Target, a cupin from Polynucleobacter: MKQDLFLKTLKESGYPEPVEVQQPANGHLDQHTHPFVVQALVLEGYIEIIIANTSQKYQVGDVFHLGFEQLHSERYGPQGVKYLASRKQLND

Starting nanobody (VHH): QVQLQESGGGLVQAGGSLRLSCVASGRTDIISRMVWFRQAPGKERKFVAAIKGGRTYYAESVKGRFTISRDNAKNTVHLQMNSLKPEDTAVYYCHSGDDSGRDQYWGKGTQVTVSS

Computed backbone of the complex, before any changes:
């Protein structure tokens, strides 16, 4: 997905302006959660998202989604990863 | 830099109640949210309840039965579990972390067993 289409999709879905996130080469984050829903577009490198022992790899142009307080871990490729992340707060 | 310690688990009959506590120590000034997870035997660890900034969030399976609350003066979070069912049997874990995922803290868990 191109970045301009991604930004348009976020706006149409009520997602806030994304922020750029960069993670180090061959790095990782252990199992954790976030208090928000995520939509993210990969710009450089790749990220693996591990949920319930299932790994999914996201490369340049791929979009990934994480649910509210969804338990996951992350691994990054040999060039790290750079992605645009939109983080939407849940309302009651 | 932060240690989380759960307590209050035990054996209880179905329909009963338990109150879990999670005490935070160390750099507690950086803790903005506290989360309860549980792991039943042979299953993945699953979200139960969270508290952040006075807002509370619950998994659908526990809404109306469980109540999360926070005592900031004691750096303690509680999970009041009422109307317990055998399917609530699990190890309950306390979790906290920042929005980036870089500062993540887990307790060692407390066992809850609900007998039929």
């Amino acid at each position: 997905m191109k970045q301009d289409l991604f930004l348009k999709t976020l706006k149409e879905s009520g997602y806030p302006e994304p922020v750029e996130v960069q993670q180090p080469a061959n790095g990782h984050l252990d199992q954790h959660t976030h208090p928000f829903v995520v939509q993210a577009l990969v710009l450089e490198g790749y990220i693996e998202i591990i949920i319930a022992n299932t790994s999914q790899k996201y490369q340049v142009g791929d979009v990934f989604h994480l649910g509210f307080e969804q338990l996951h871990s992350e691994r990054y490729g040999p060039q790290g990863v750079k992605y645009l992340a939109s983080r939407k707060q849940l309302n009651d | 830099q932060v240690q989380l310690q759960e307590s209050g688990g035990g054996l209880v009959q179905a329909g009963g109640s338990l109150r879990l506590s999670c005490v935070a120590s160390g750099r507690t000034d950086i803790i903005s949210r506290m989360v309860w997870f549980r792991q039943a035997p042979g299953k993945e660890r699953k979200f139960v309840a969270a508290i952040k900034g006075g807002r509370t969030y619950y998994a659908e399976s526990v809404k109306g039965r469980f109540t999360i609350s926070r005592d900031n003066a004691k750096n303690t979070v509680h999970l009041q579990m009422n109307s317990l069912k055998p399917e609530d049997t699990a190890v309950y874990y306390c979790h906290s972390g920042d929005d980036s995922g870089r500062d993540q803290y887990w307790g060692k868990g407390t066992q809850v067993t609900v007998s039929s």

The site was mostly loop: target residues 29–36, a patch formed by F68, E69 and L71, and the C-terminal tail. All three nanobody CDRs reached it, along with framework residues including F37, R45, F47 and W106. Numbering is sequential along each chain, not an antibody scheme. The structures and effects on binding described here were all calculated, not measured. Each variant was built from, and compared with, the best design at that point, called the parent sequence.

A50L+Y57L+D99Y+G101S was predicted to impair binding severely. In CDR2, A50 had grazed target E69 and Y57 had rested on target F68. In CDR3, D99 had hydrogen-bonded through its backbone to target H34, with G101 close by. Three positions gained bulk, which may have crowded the interface, but the variant could not be reliably placed on the target.

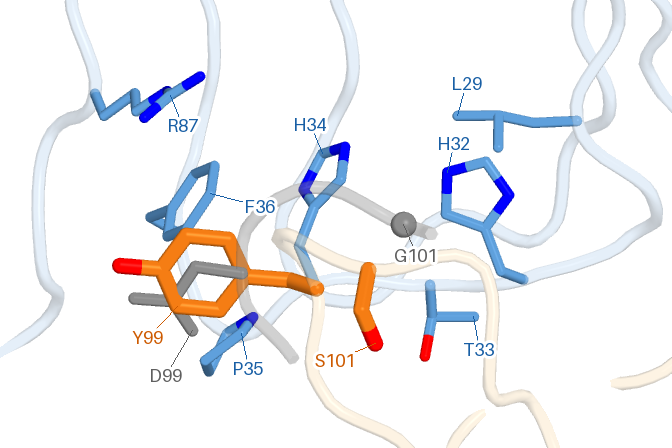
D99Y and G101S near target H32, H34 and F36, with old side chains gray, new ones orange and target residues blue. Here and below, any dashes link polar atoms that lie close in one sampled model; the description keeps to bonds found in a majority of the models.

R33Q+R55D+D99E+G101P also brought a large predicted impairment, with no dependable model of the complex. CDR1 R33 had formed a salt bridge with target E69, which neutral glutamine cannot do, and CDR2 R55 had hydrogen-bonded to the backbone of target L90. Proline would also restrict CDR3, so there were several possible causes.

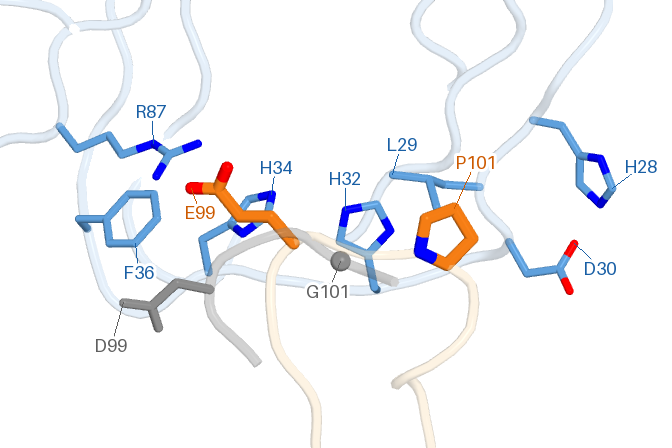
D99E and G101P near target H32, H34 and F36, with the variant overlaid on the earlier design's pose.

R33H+K52R was predicted to improve binding greatly and became the parent sequence. H33 gave up arginine's salt bridge with target E69 and its hydrogen bonds to target T33. Instead it packed against target H34, P35 and E69 and hydrogen-bonded to E69. A compact, polar ring may suit this spot better than a long charged chain. In CDR2, R52 lay against target P35 as lysine had, though its share of the gain was not isolated.

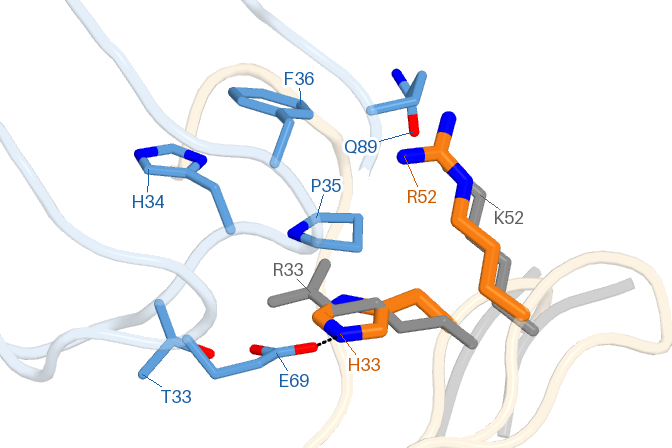
R33H and K52R beside target T33, H34, P35 and E69.

With R55L+D99W, predicted binding was heavily impaired. R55 now lay against target N91, and leucine kept no lasting contact. Tryptophan covered target P35 and F36 but lost the backbone hydrogen bond to target H34, and binder H33 also parted from H34. The large ring may have displaced the CDR3 backbone.

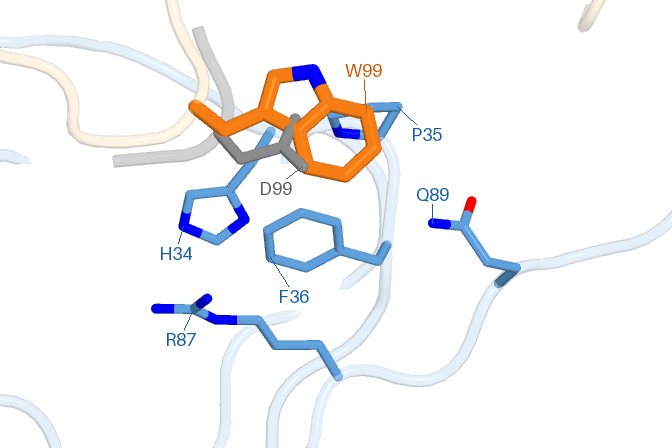
D99W beside target H34, P35 and F36.

R55L+D98T was predicted to impair binding, though less drastically. L55 only brushed target N91, threonine lost D98's faint contact with target H34, and binder H33 again left H34. The milder result suggests that D99W had been more costly than D98T alongside the same R55L.

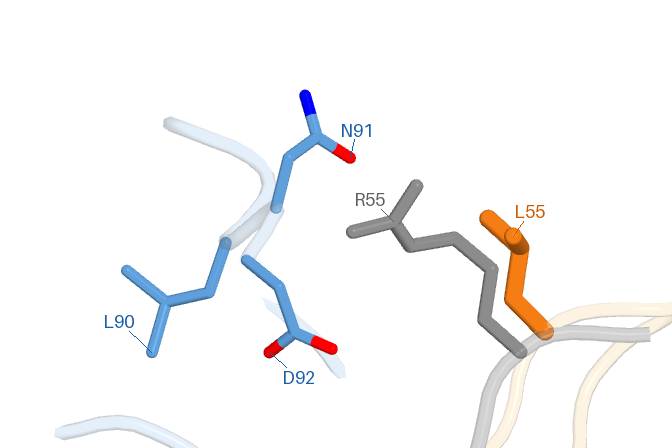
R55L near target L90, N91 and D92.

For R55T+D99W, the predicted impairment was again large. The short threonine hardly reached target D92, and W99 once more traded the bond to target H34 for packing on P35 and F36. Binder R52 gained a hydrogen bond to target Q89, but binder H33 and Q104 lost their packing against target H34 and D30, respectively.

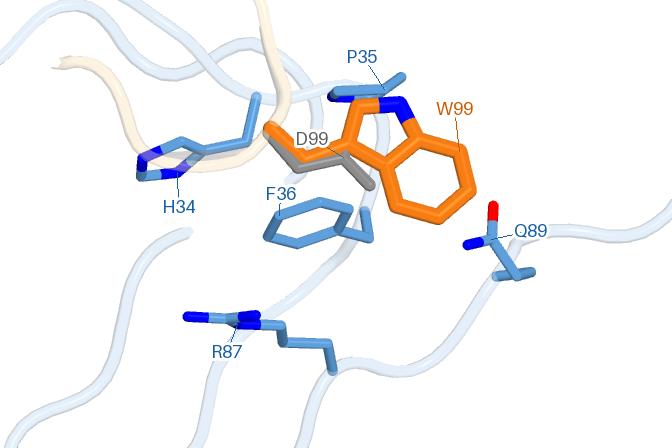
D99W with target P35, F36 and Q89.

H33M+Y57I+D98S+Q104H was expected to impair binding badly, and no trustworthy bound structure emerged. Methionine could not reproduce H33's hydrogen bond to target E69, and isoleucine removed the ring facing target F68. In CDR3, Q104 had bonded to the backbone of target D30. Any of these changes could have mattered.

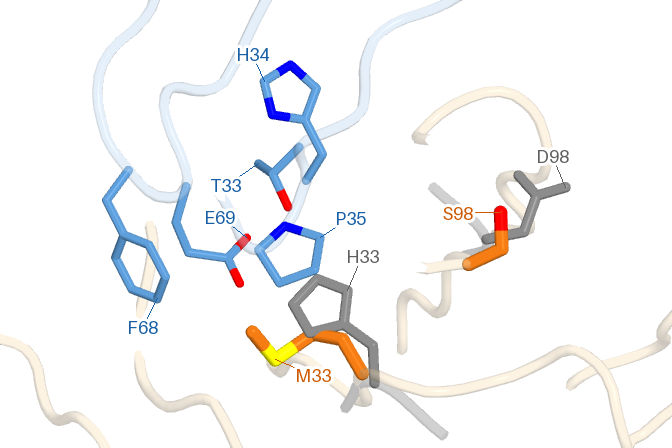
H33M and D98S near target T33, H34, P35 and E69.

R52I+R55N+H95N+R102T was predicted to impair binding sharply, leaving its position on the target uncertain. It removed the arginines touching target P35, N91 and Q23, plus the CDR3 histidine against target H32. Shorter side chains may not have spanned those gaps, and the lost positive charge may have hurt near an acidic site.

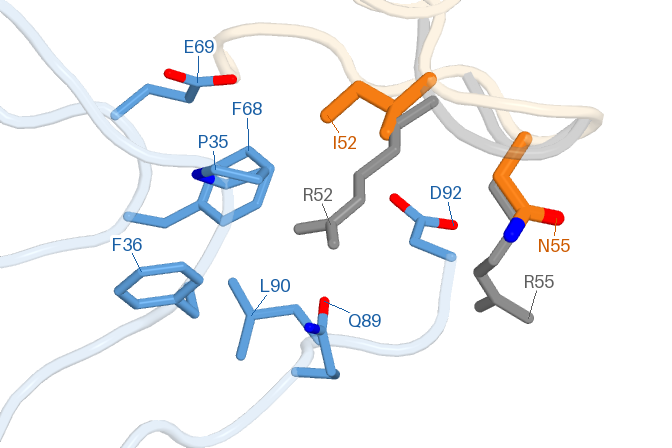
R52I and R55N near target P35, Q89, L90 and D92.

H95N+D99I, confined to CDR3, severely impaired predicted binding and gave no reliable complex. Asparagine offers less surface to target H32 than histidine does. Isoleucine retains the backbone group that had bonded to target H34, but its branched side chain may have disfavored the necessary loop shape.

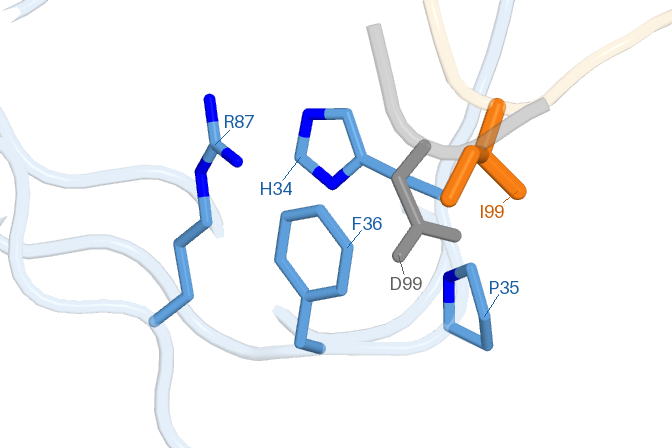
D99I next to target H34, P35 and F36.

A major predicted impairment followed H33L+R52V+R55E+Y57D, which also lacked a credible binding mode. The mutations replaced the binder's partners for target E69, P35, N91 and F68 at once. Leucine cannot hydrogen-bond through its side chain, and the new acids may have been repelled by target E69 and D92.

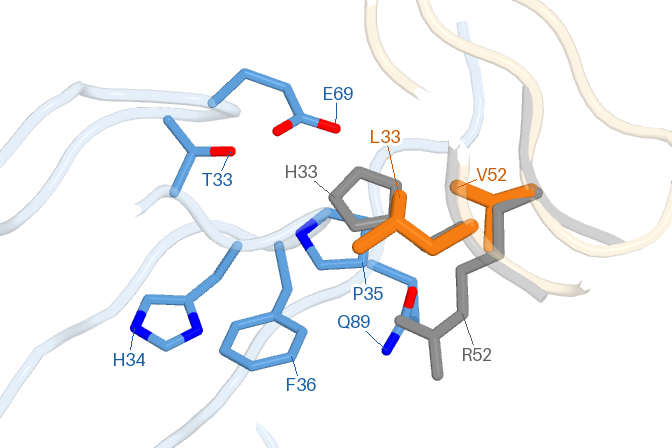
H33L and R52V near target H34, P35 and E69, superimposed on the earlier design's pose.

H33Y+Y57F was predicted to impair binding greatly, although both positions stayed aromatic. Tyrosine may be too long for histidine's place among target H34, P35 and E69, while phenylalanine keeps a ring for target F68 but lacks the hydroxyl. The model was too uncertain to separate these effects.

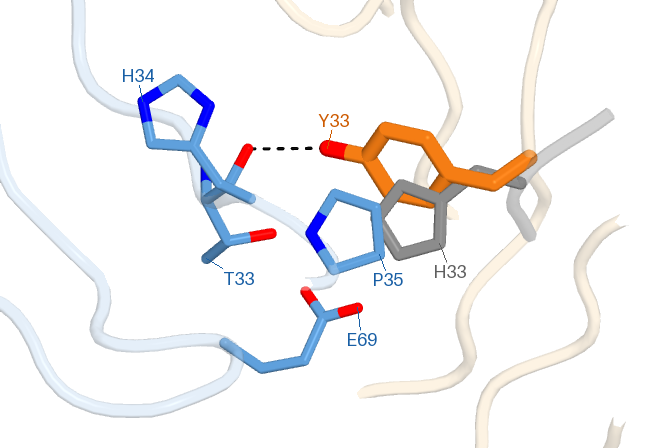
H33Y among target T33, H34, P35 and E69.

A50D+G101W was computed to impair binding markedly, with no convincing placement. Aspartate put a negative charge where alanine had approached target E69. Tryptophan put the largest side chain where glycine had skimmed target L29, H32 and H34. Repulsion and crowding were both plausible.

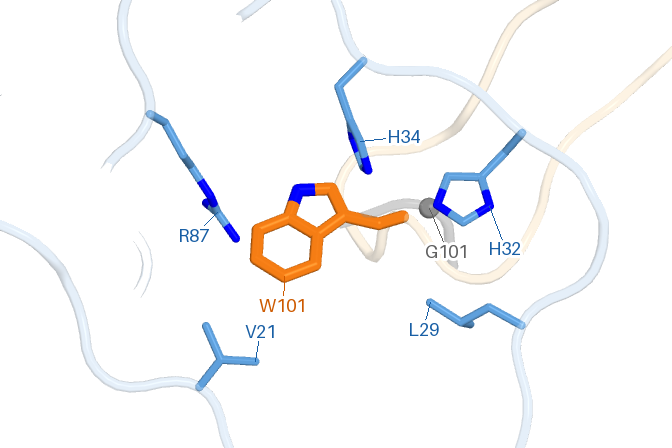
G101W near target L29, H32 and H34, shown in the earlier design's pose.

Predicted binding was also greatly impaired by Y57D+D98S, whose complex remained unresolved. D98 had made only marginal contact with target H34, so losing the tyrosine ring against target F68 seems the likelier cause. An effect of serine on CDR3 shape could not be excluded.

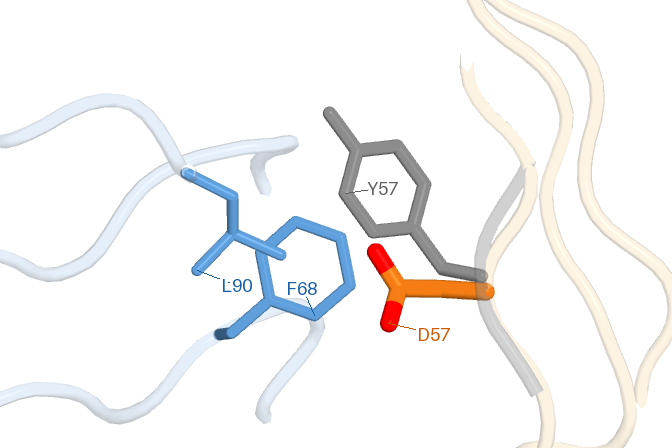
Y57D beside target F68 and L90.

R55P+Y57G, both in CDR2, was predicted to impair binding substantially. Proline lost the contact with target N91, and glycine scarcely met target F68. Binder H33 and R45 also came away from target H34 and L71, suggesting that the disturbance spread across the interface.

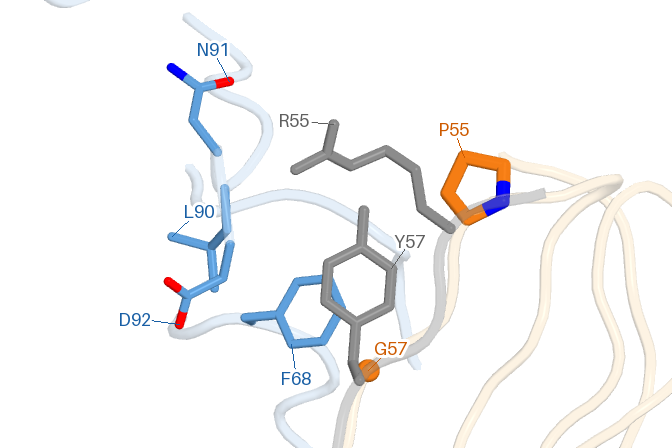
R55P and Y57G near target F68, L90 and N91.

I31L+S32T+D103H+Q104R was predicted to improve binding greatly and became the parent sequence. In CDR3, R104 exchanged glutamine's contacts with target D30 for packing against L29, while staying against target H32. L31 in CDR1 and H103 in CDR3 made no persistent contact, and binder T32 only grazed target P35.

Elsewhere, binder R52 gained a hydrogen bond to target Q89, Y57 reached target L90, and H95 bonded to the backbone of target T33, while R102 lost its bond to target Q23. Binder R55 now bonded to the backbone of target L90 and N91 and formed a salt bridge with D92. The nanobody may have settled into a closer fit, but no single mutation could be credited.

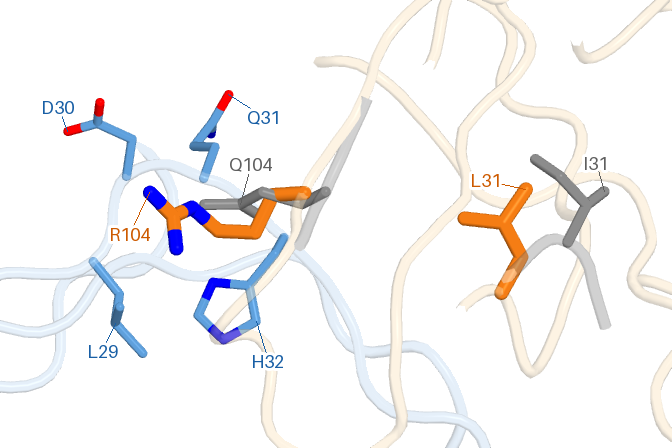
Q104R and I31L, with target L29, D30, Q31 and H32.

V35P+Y57D+G101D+R104S was predicted to impair binding strongly. The new CDR1 proline packed against target E69, D101 met target H34, and S104 bonded to the backbone of target Q31. However, D57 kept target F68 but not L90, and position 104 left target L29 and H32. Binder H33's packing and D99's backbone bond with target H34 both disappeared. The losses apparently outweighed the new contacts.

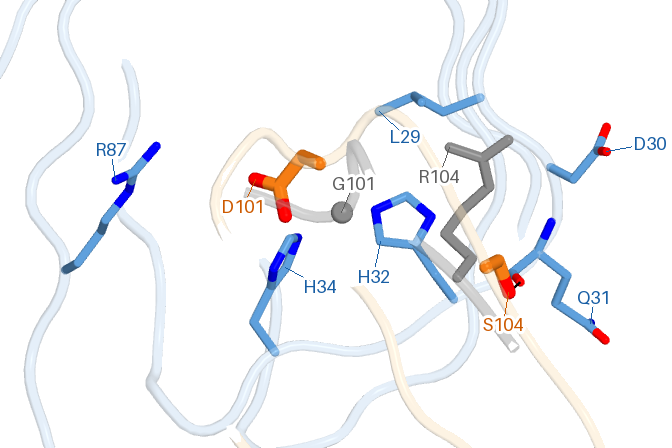
G101D and R104S near target L29, Q31, H32 and H34.

R52D+R55K caused a large predicted impairment, and its bound arrangement could not be established. Aspartate reversed the charge and shortened the side chain that had reached target P35 and Q89. Lysine could still pair with target D92, but is less able than arginine to hydrogen-bond to the L90 and N91 backbone simultaneously.

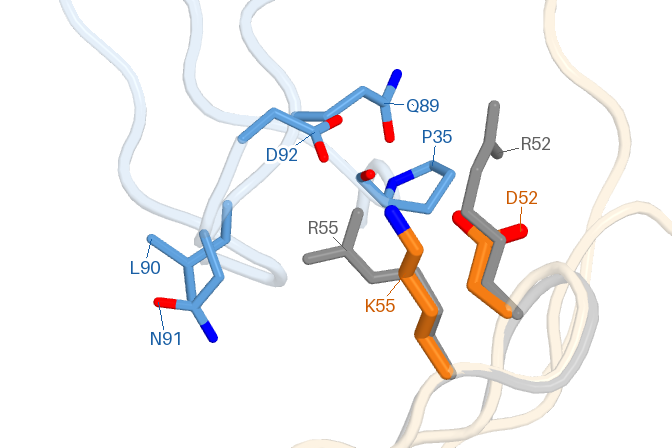
R52D and R55K near target P35, Q89 and D92, overlaid on the earlier design's pose.

The best design carried I31L+S32T+R33H+K52R+D103H+Q104R. Its interface was modelled with confidence, and its predicted binding was far better than the starting nanobody's.

Final sequence: QVQLQESGGGLVQAGGSLRLSCVASGRTDILTHMVWFRQAPGKERKFVAAIRGGRTYYAESVKGRFTISRDNAKNTVHLQMNSLKPEDTAVYYCHSGDDSGRHRYWGKGTQVTVSS

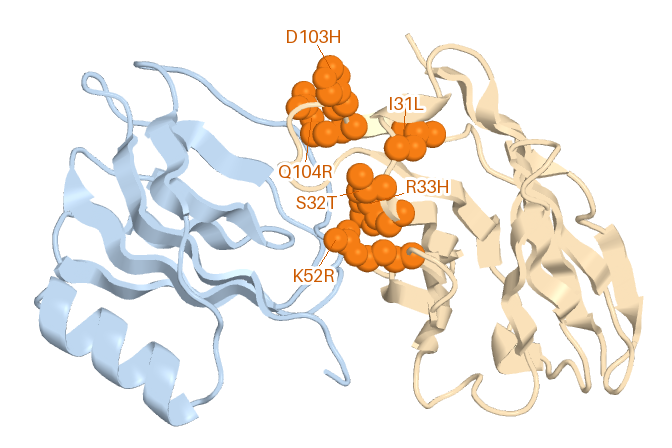
The final complex, with the target pale blue, the binder pale orange and side chains that differ from the start as orange spheres.

The predictions favor a binder that holds the target's 29–36 loop, its F68–L71 patch and its tail together. On the nanobody, that means a compact, hydrogen-bonding histidine at 33 against target H34, P35 and E69. CDR3 should keep H95 against target H32 and T33, D99 with its backbone bonded to target H34, and a long arginine at 104 along target L29 and H32. In CDR2, the favored residues are arginine at 52 for target P35 and Q89, arginine at 55 for the acidic tail, and tyrosine at 57 for target F68 and L90. Framework F37, R45, F47 and W106 support the interface around target E69 and L71, but were never varied.

The predictions disfavor acidic or shortened side chains at 52, 55 and 57, anything larger than A50 or G101, and bulky hydrophobic residues at 99. Every variant combined several mutations, so these preferences are inferences from combinations.